Interviewer: The target is pyridoxamine 5'-phosphate oxidase from Halobacteria, possibly one domain of it. Its sequence is: MTVDELGTYGLEQLTDDEIRAFLANQRMGVLGLPTGNGPYLLPLSFGFDGESRLYFTYVVGGQSRKVDLSERAERASFLVYSAESPYNWESVSLTGRIEEVPESEWDEIDGALADAWRPGLIEAAAASADVAVYRFLIEERSGVKHTGLPPGFD
The binder is a minibinder of 83 residues, and it starts as: NNSDGILYLKSSFTLAGKDGEIVFKKDVKKSTEEELIEGFGEFIKRLLKQIDEAGSDDEDEADQILETIVSETALAINEAIKQ

Structure prediction before any mutation:
Amino acid sequence: MTVDELGTYGLEQLTDDEIRAFLANQRMGVLGLPTGNGPYLLPLSFGFDGESRLYFTYVVGGQSRKVDLSERAERASFLVYSAESPYNWESVSLTGRIEEVPESEWDEIDGALADAWRPGLIEAAAASADVAVYRFLIEERSGVKHTGLPPGFD
Amino acid sequence: NNSDGILYLKSSFTLAGKDGEIVFKKDVKKSTEEELIEGFGEFIKRLLKQIDEAGSDDEDEADQILETIVSETALAINEAIKQ
Repeated sequence: MTVDELGTYGLEQLTDDEIRAFLANQRMGVLGLPTGNGPYLLPLSFGFDGESRLYFTYVVGGQSRKVDLSERAERASFLVYSAESPYNWESVSLTGRIEEVPESEWDEIDGALADAWRPGLIEAAAASADVAVYRFLIEERSGVKHTGLPPGFD
Repeated sequence: NNSDGILYLKSSFTLAGKDGEIVFKKDVKKSTEEELIEGFGEFIKRLLKQIDEAGSDDEDEADQILETIVSETALAINEAIKQ
């Protein structure tokens, strides 16, 4: 078995159910926002509604590039990756749209945010800083996982 | 200009200044839920002040520091409260 064949052995696409389960159990990812000069990448925590929406809480201090880029983006990307080892990992890649959630709607999304940002924390942050909530509307999703070592490899 | 350093320790939400002096600290494991929630707001206020005092020339860096530290701190508090 060659080194090239090793890279494809044990590799699987995730089903939609597996993607949803992975997103439900992860808390951090990397948001990609388009610029005129490559993507802007922002690590952050997220909430997931179990279906098609992620939620982000932005803490804003003064001028904020994440806010400016989020308002301008026609499309955005989100990556969630979890690795126990080089041979046991999962990766989910999302493409969709990002838009602000008006404050009048925050109570409706508490459940989706709870594992990342419980309501008490949002209130505490909002008392001390400008806070905005954004949602990511998933339009495309794909996932890949790798499990175990191939036969004969040590 | 002497406002360069920010040090963050997730498990005790500690901010330290340039010379290592502690600017803010709250021990997640030794605090009640109410203390953690109130402390989170004060932590953010201190973090914003420290970022401003650092005089960041790079708006992207300030943005990433702020969102990363706040996200990690919120997760740590959520986990502590669940326990």

Designer: Everything said here about binding comes from computed models of the complex and how well their interfaces rate, not from laboratory measurement.

Interviewer: Trial 1 is E67Q, in the binder's second helix. What does the glutamate do there?

Designer: E67 packs against the target's L42, L44, Y58 and K66, hydrogen-bonds to the backbone of V59, and forms a salt bridge with K66. The mutation is predicted to stabilize the complex, so Q67 joins the parent. The glutamine still packs on L42 and K66, and its side chain now hydrogen-bonds to the backbone of both T57 and V59. The salt bridge is gone. A likely reason is that a neutral amide suits this strand edge, with its exposed backbone and nonpolar neighbors, better than a full charge does.

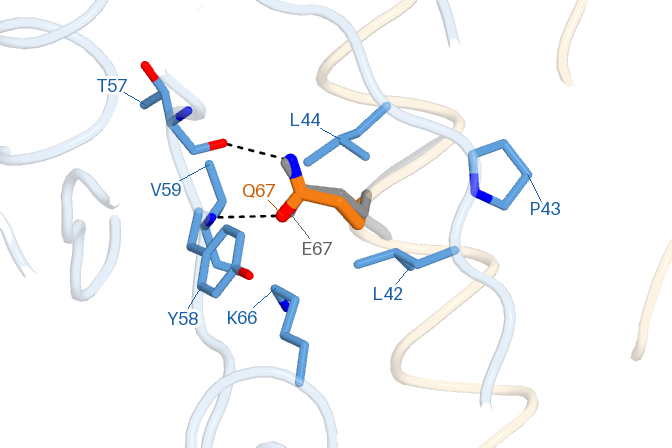
Close-up of E67Q, with the old side chain in gray, the new one in orange and the target's L42, P43, L44, T57, Y58, V59 and K66 in blue. Dashes in these pictures mark polar contacts in a single prediction; some don't hold up in repeat predictions, and the text doesn't count them.

Interviewer: Trial 2 makes three mutations at once: K45R/E59I/I77G. What do those residues touch?

Designer: K45, in helix 1, packs on the target's S128. In helix 2, E59 only just reaches Q63, while I77 packs on L121. Computed binding goes down sharply, and the parent stays as it is. The model no longer places the binder reliably, so there are no new contacts to read. Losing the isoleucine side chain at 77 may contribute, since glycine has nothing to offer L121, but the three mutations can't be separated.

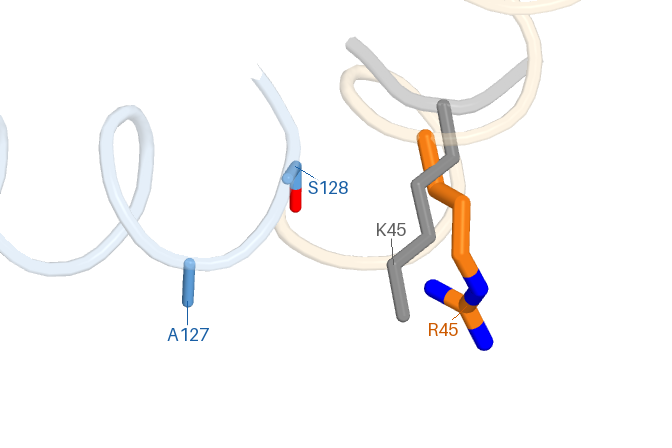
Close-up of K45R, laid onto the parent's pose, with the target's A127 and S128.

Interviewer: Trial 3 is I81L, near the end of helix 2.

Designer: I81 packs on the target's R118. Swapping it for leucine leaves the predicted affinity about where it was, and the parent is kept. L81 rests on the same arginine. The two side chains are equally greasy and similar in size, which probably explains why so little changes.

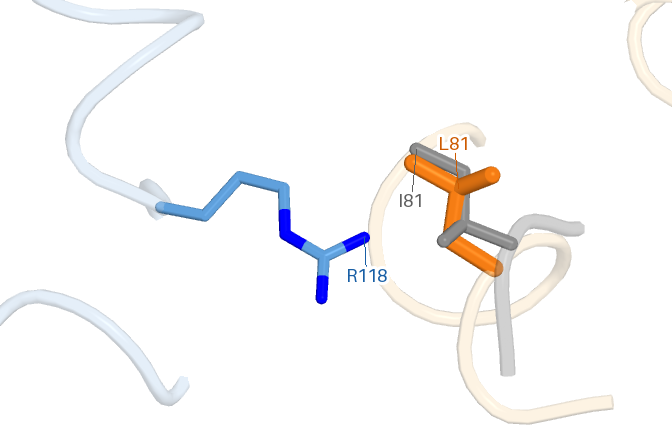
Close-up of I81L, with the target's R118.

Interviewer: Trial 4 is D63Q. What is the aspartate holding?

Designer: Quite a lot. D63 hydrogen-bonds to Y40 and S64 and to the backbone of K66, packs on R65 and K66, and forms a salt bridge with K66. The calculation disfavors the mutation, and D63 stays. Q63 keeps only a hydrogen bond to K66. Nearby, K45 loses S128 and L66 loses V60. The likely cause is charge: this patch of the target carries R65 and K66, and a neutral glutamine can't form a salt bridge with either.

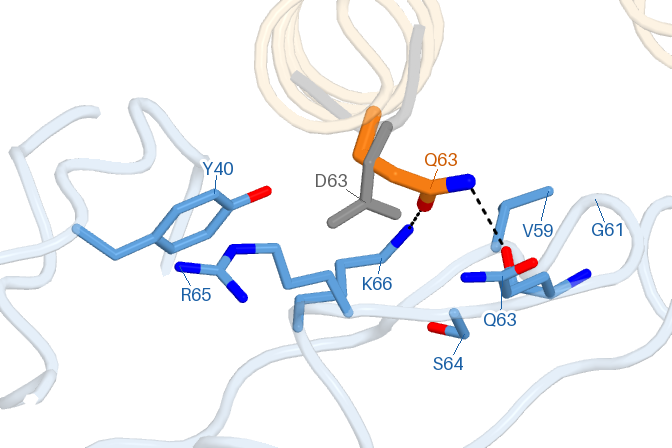
Close-up of D63Q, with the target's Y40, V59, G61, Q63, S64, R65 and K66.

Interviewer: Trial 5 returns to position 67 with Q67N, the same amide on a shorter side chain.

Designer: In the parent, Q67 packs on L42 and K66 and hydrogen-bonds to the backbone of T57 and V59. Asparagine is expected to reduce affinity, so the glutamine remains. N67 keeps both backbone hydrogen bonds and the contact with K66 but loses L42, and D63 no longer packs on R65. The shorter side chain probably covers less of the nonpolar surface.

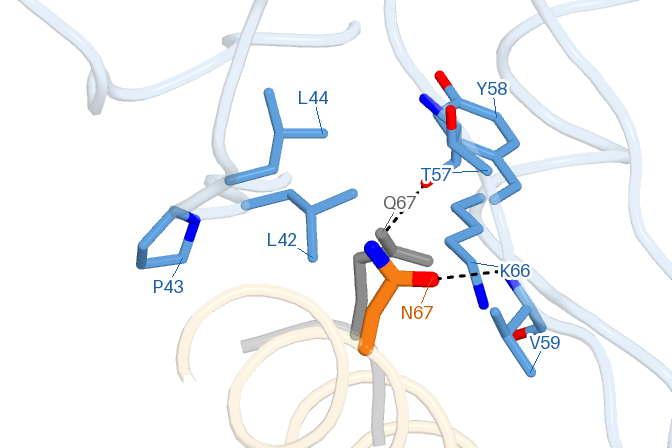
Close-up of Q67N, with the target's L42, P43, L44, T57, Y58, V59 and K66.

Interviewer: Trial 6 is S71N, one turn further along the same helix.

Designer: S71 packs on L44 and S45 and hydrogen-bonds to the backbone of S45. With asparagine there, the calculation sees no real difference, and the parent is unchanged. N71 hydrogen-bonds to the side chain of S45 instead of its backbone, and lets go of L44. Around it, D63 and Q64 trade some polar contacts for others. One plausible reading is that these gains and losses cancel.

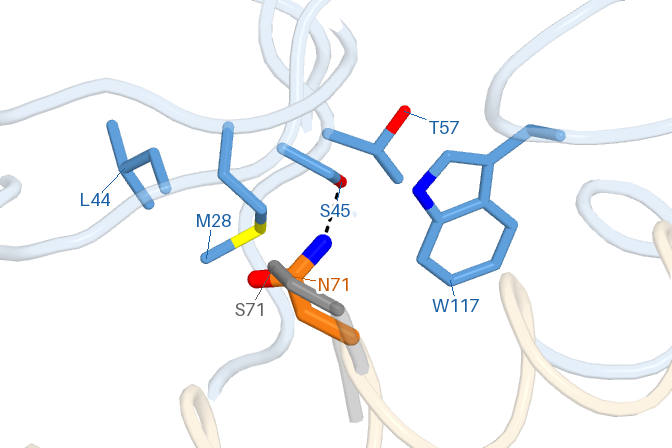
Close-up of S71N, with the target's M28, L44, S45, T57 and W117.

Interviewer: Trial 7 is A74K. What sits opposite that alanine?

Designer: The target's W117, which A74 packs against. Lysine is predicted to destabilize the complex badly, and A74 stays. The model gives no dependable placement of the binder, so the new contacts are unknown. A long, charged side chain facing a tryptophan is a reasonable suspect.

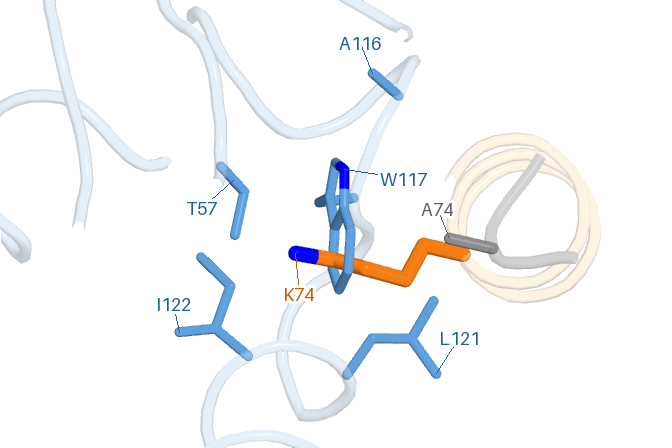
Close-up of A74K, laid onto the parent's pose, with the target's T57, A116, W117, L121 and I122.

Interviewer: Trial 8 tries A74N, which is smaller than lysine and uncharged.

Designer: The starting point is the same, an alanine packed on W117. Again computed binding drops by a large margin, and again the alanine is kept. No trustworthy pose comes out of this one either. Since asparagine has no charge, charge alone can't account for both failures; added size or polarity beside W117 could.

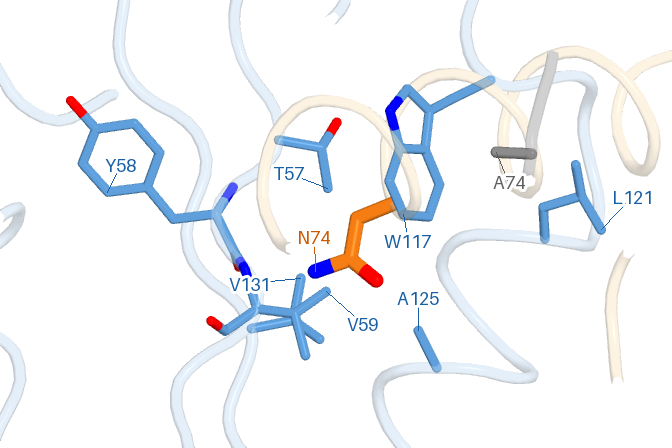
Close-up of A74N, laid onto the parent's pose, with the target's T57, Y58, V59, W117, L121, A125 and V131.

Interviewer: Trial 9 goes back to position 71, now with S71D.

Designer: The serine still packs on L44 and S45 and bonds to the backbone of S45. Aspartate is favored by the calculation, and D71 enters the parent. It holds the backbone of S45 and adds hydrogen bonds to the side chains of S45 and W117. Neither serine nor asparagine bonds to W117 in its model, so that extra polar contact is a likely source of the gain. Some neighboring contacts shift as well, including the loss of D63's bond to Y40.

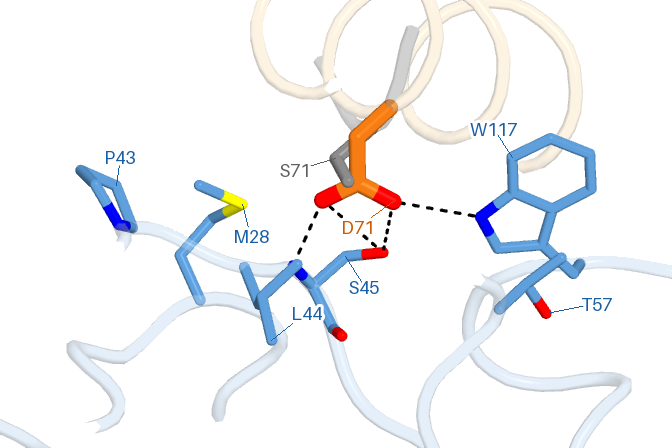
Close-up of S71D, with the target's M28, P43, L44, S45, T57 and W117.

Interviewer: Trial 10 is E59V, at the start of helix 2.

Designer: E59 has only a glancing contact with the target's Q63. The mutation is predicted to be neutral, and the parent keeps its glutamate. V59 does pack on Q63, but this seems to be a marginal spot, where a little more contact counts for little.

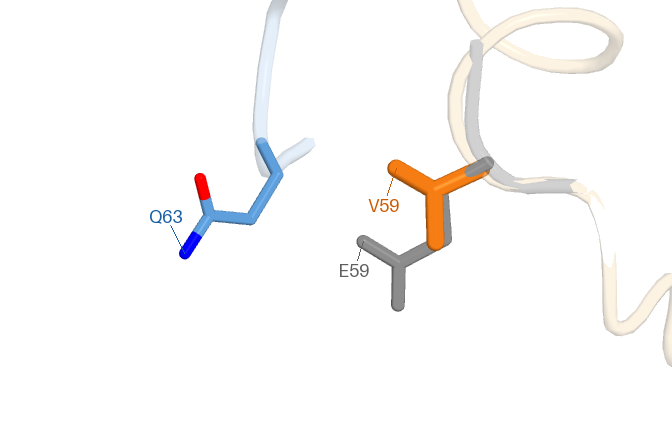
Close-up of E59V, with the target's Q63.

Interviewer: Trial 11 combines S11Y/I37V/I81L. One of those has been seen before.

Designer: I81L has, and alone it made no clear difference. Here I81 packs on R118 and I37, in helix 1, packs on G120, while S11, in the first strand, has no steady contact with the target. Together the three are expected to enhance affinity, and all of them go into the parent. Yet the contacts hardly move: V37 still meets G120, L81 still meets R118, and Y11 touches nothing on the target consistently. The interface doesn't explain the gain, and it can't be assigned to any one of the three.

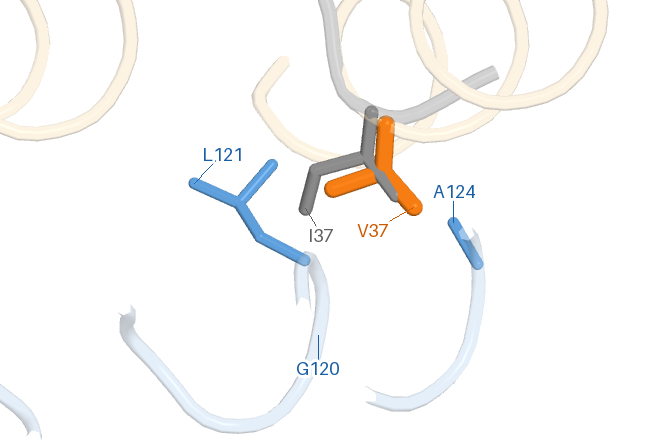
Close-up of I37V, with the target's G120, L121 and A124.

Interviewer: Trial 12 is G20L, in the binder's second strand.

Designer: G20 has no steady contact with the target. Even so, computed binding goes up, and L20 is carried forward. The leucine doesn't reach the target either; the one change at the interface is that E59 now packs on Q63. Perhaps leucine steadies the binder's own fold, since glycine is the most flexible residue, but the contacts don't show that.

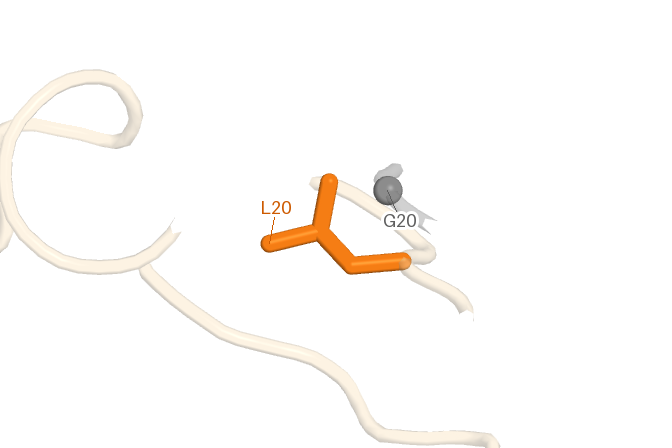
Close-up of G20L, where no target residue is near enough to be drawn.

Interviewer: Trial 13 is E33L, at the start of helix 1.

Designer: E33 forms a salt bridge with the target's R118. Losing it is predicted to weaken the complex severely, and the parent holds on to E33. L33 finds no steady contact of its own. N78 and K82 also lose hydrogen bonds, to the backbone of R118 and D115, and the few contacts gained elsewhere don't make up for it. The simplest inference is that R118 needs a negative partner, which leucine can't be.

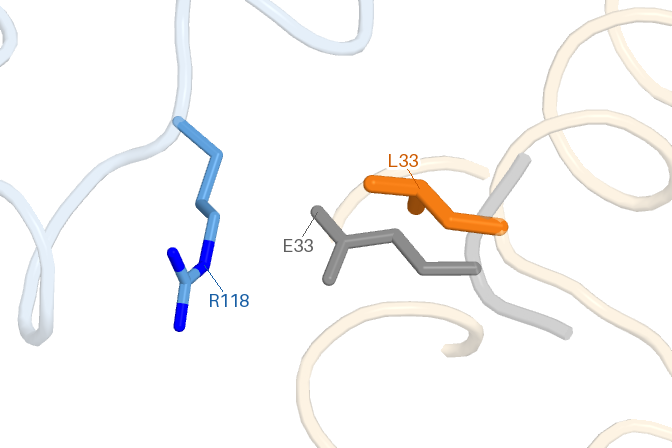
Close-up of E33L, with the target's R118.

Interviewer: Trial 14 is V37L, on the valine that arrived in trial 11.

Designer: V37 packs on G120. Leucine is predicted to leave binding essentially unchanged, so valine stays. L37 reaches L121 as well as G120, and further along E79 gains a salt bridge with the target's R27. Why these additions bring no benefit isn't clear from the contacts.

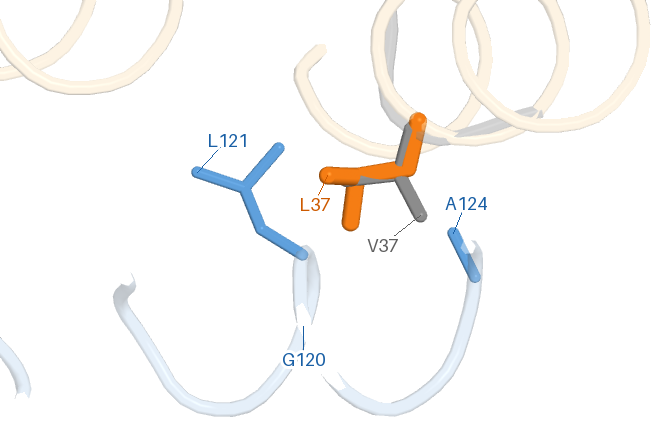
Close-up of V37L, with the target's G120, L121 and A124.

Interviewer: Trial 15 is another triple, D60Y/L66F/N78R, all in helix 2.

Designer: D60 packs on R65 and forms a salt bridge with it. L66 packs on V59 and V60. N78 hydrogen-bonds to R118 and to the backbone of A114, D115 and R118, and packs on A116 and R118. The combination is disfavored by the calculation, and the parent stands. Y60 packs on Q63, S64 and R65 and bonds to the target's D68, while F66 spreads onto G61 and A129. R78 keeps only the bond to the backbone of D115 and sits near R27, a like charge. The lost salt bridge and the added positive charge are both suspects, but the trial can't say which matters more.

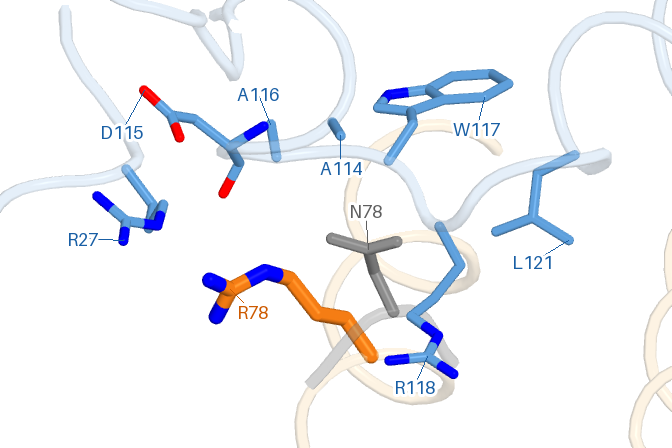
Close-up of N78R, with the target's R27, A114, D115, A116, W117, R118 and L121.

Interviewer: Trial 16 is A74I, a nonpolar side chain at position 74.

Designer: The parent's alanine packs on W117, as before. Isoleucine is predicted to destabilize the complex strongly, and A74 remains. I74 does touch W117 and L121, but F40 loses W117, Q67 loses L42 and L75 loses A116. It is nonpolar, so polarity can't be the common fault at this position. Size can: every replacement tried is bulkier than alanine.

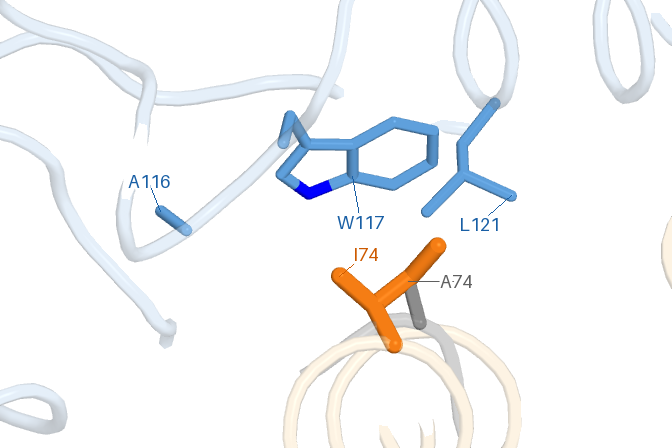
Close-up of A74I, with the target's A116, W117 and L121.

Interviewer: Which design comes out on top?

Designer: The parent as it stood after trial 12, carrying S11Y, G20L, I37V, E67Q, S71D and I81L. It is predicted to bind far better than the starting design, and its modelled interface is confident. Its sequence is: NNSDGILYLKYSFTLAGKDLEIVFKKDVKKSTEEELVEGFGEFIKRLLKQIDEAGSDDEDEADQILQTIVDETALAINEALKQ

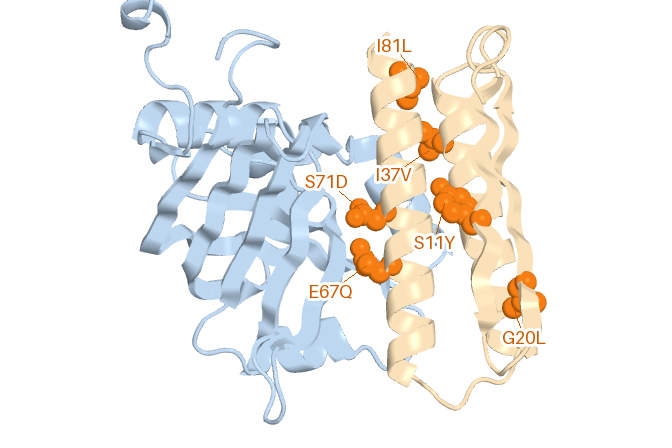
The whole final complex, with the target in pale blue, the binder in pale orange and the side chains that differ from the start as orange spheres.

Interviewer: So what does this target want from a binder?

Designer: The predictions favor two helices with acids facing the target's positive residues. E33 opposite R118 looks essential, and D63 beside R65 and K66 should stay an acid. D60 pairs with R65 and is probably worth keeping, though it was only changed alongside others. Position 67 wants a neutral amide long enough to reach L42 while bonding to the strand backbone at T57 and V59: glutamine does better than glutamate or asparagine. Position 71 favors aspartate, which can bond to both S45 and W117.

Position 74 should stay small. Lysine, asparagine and isoleucine all fare far worse than alanine against W117. Around it, F40, I44, L66, V70 and L75 supply nonpolar packing that is sensible to preserve, though mostly untested here. Positions 37 and 81 accept similar nonpolar side chains with little change, and 59 is tolerant too. Extra positive charge near R27 and R118 is best avoided, with the caution that N78R was never tried alone. Finally, G20L suggests that residues away from the interface can matter to the prediction, even when the contacts don't say why.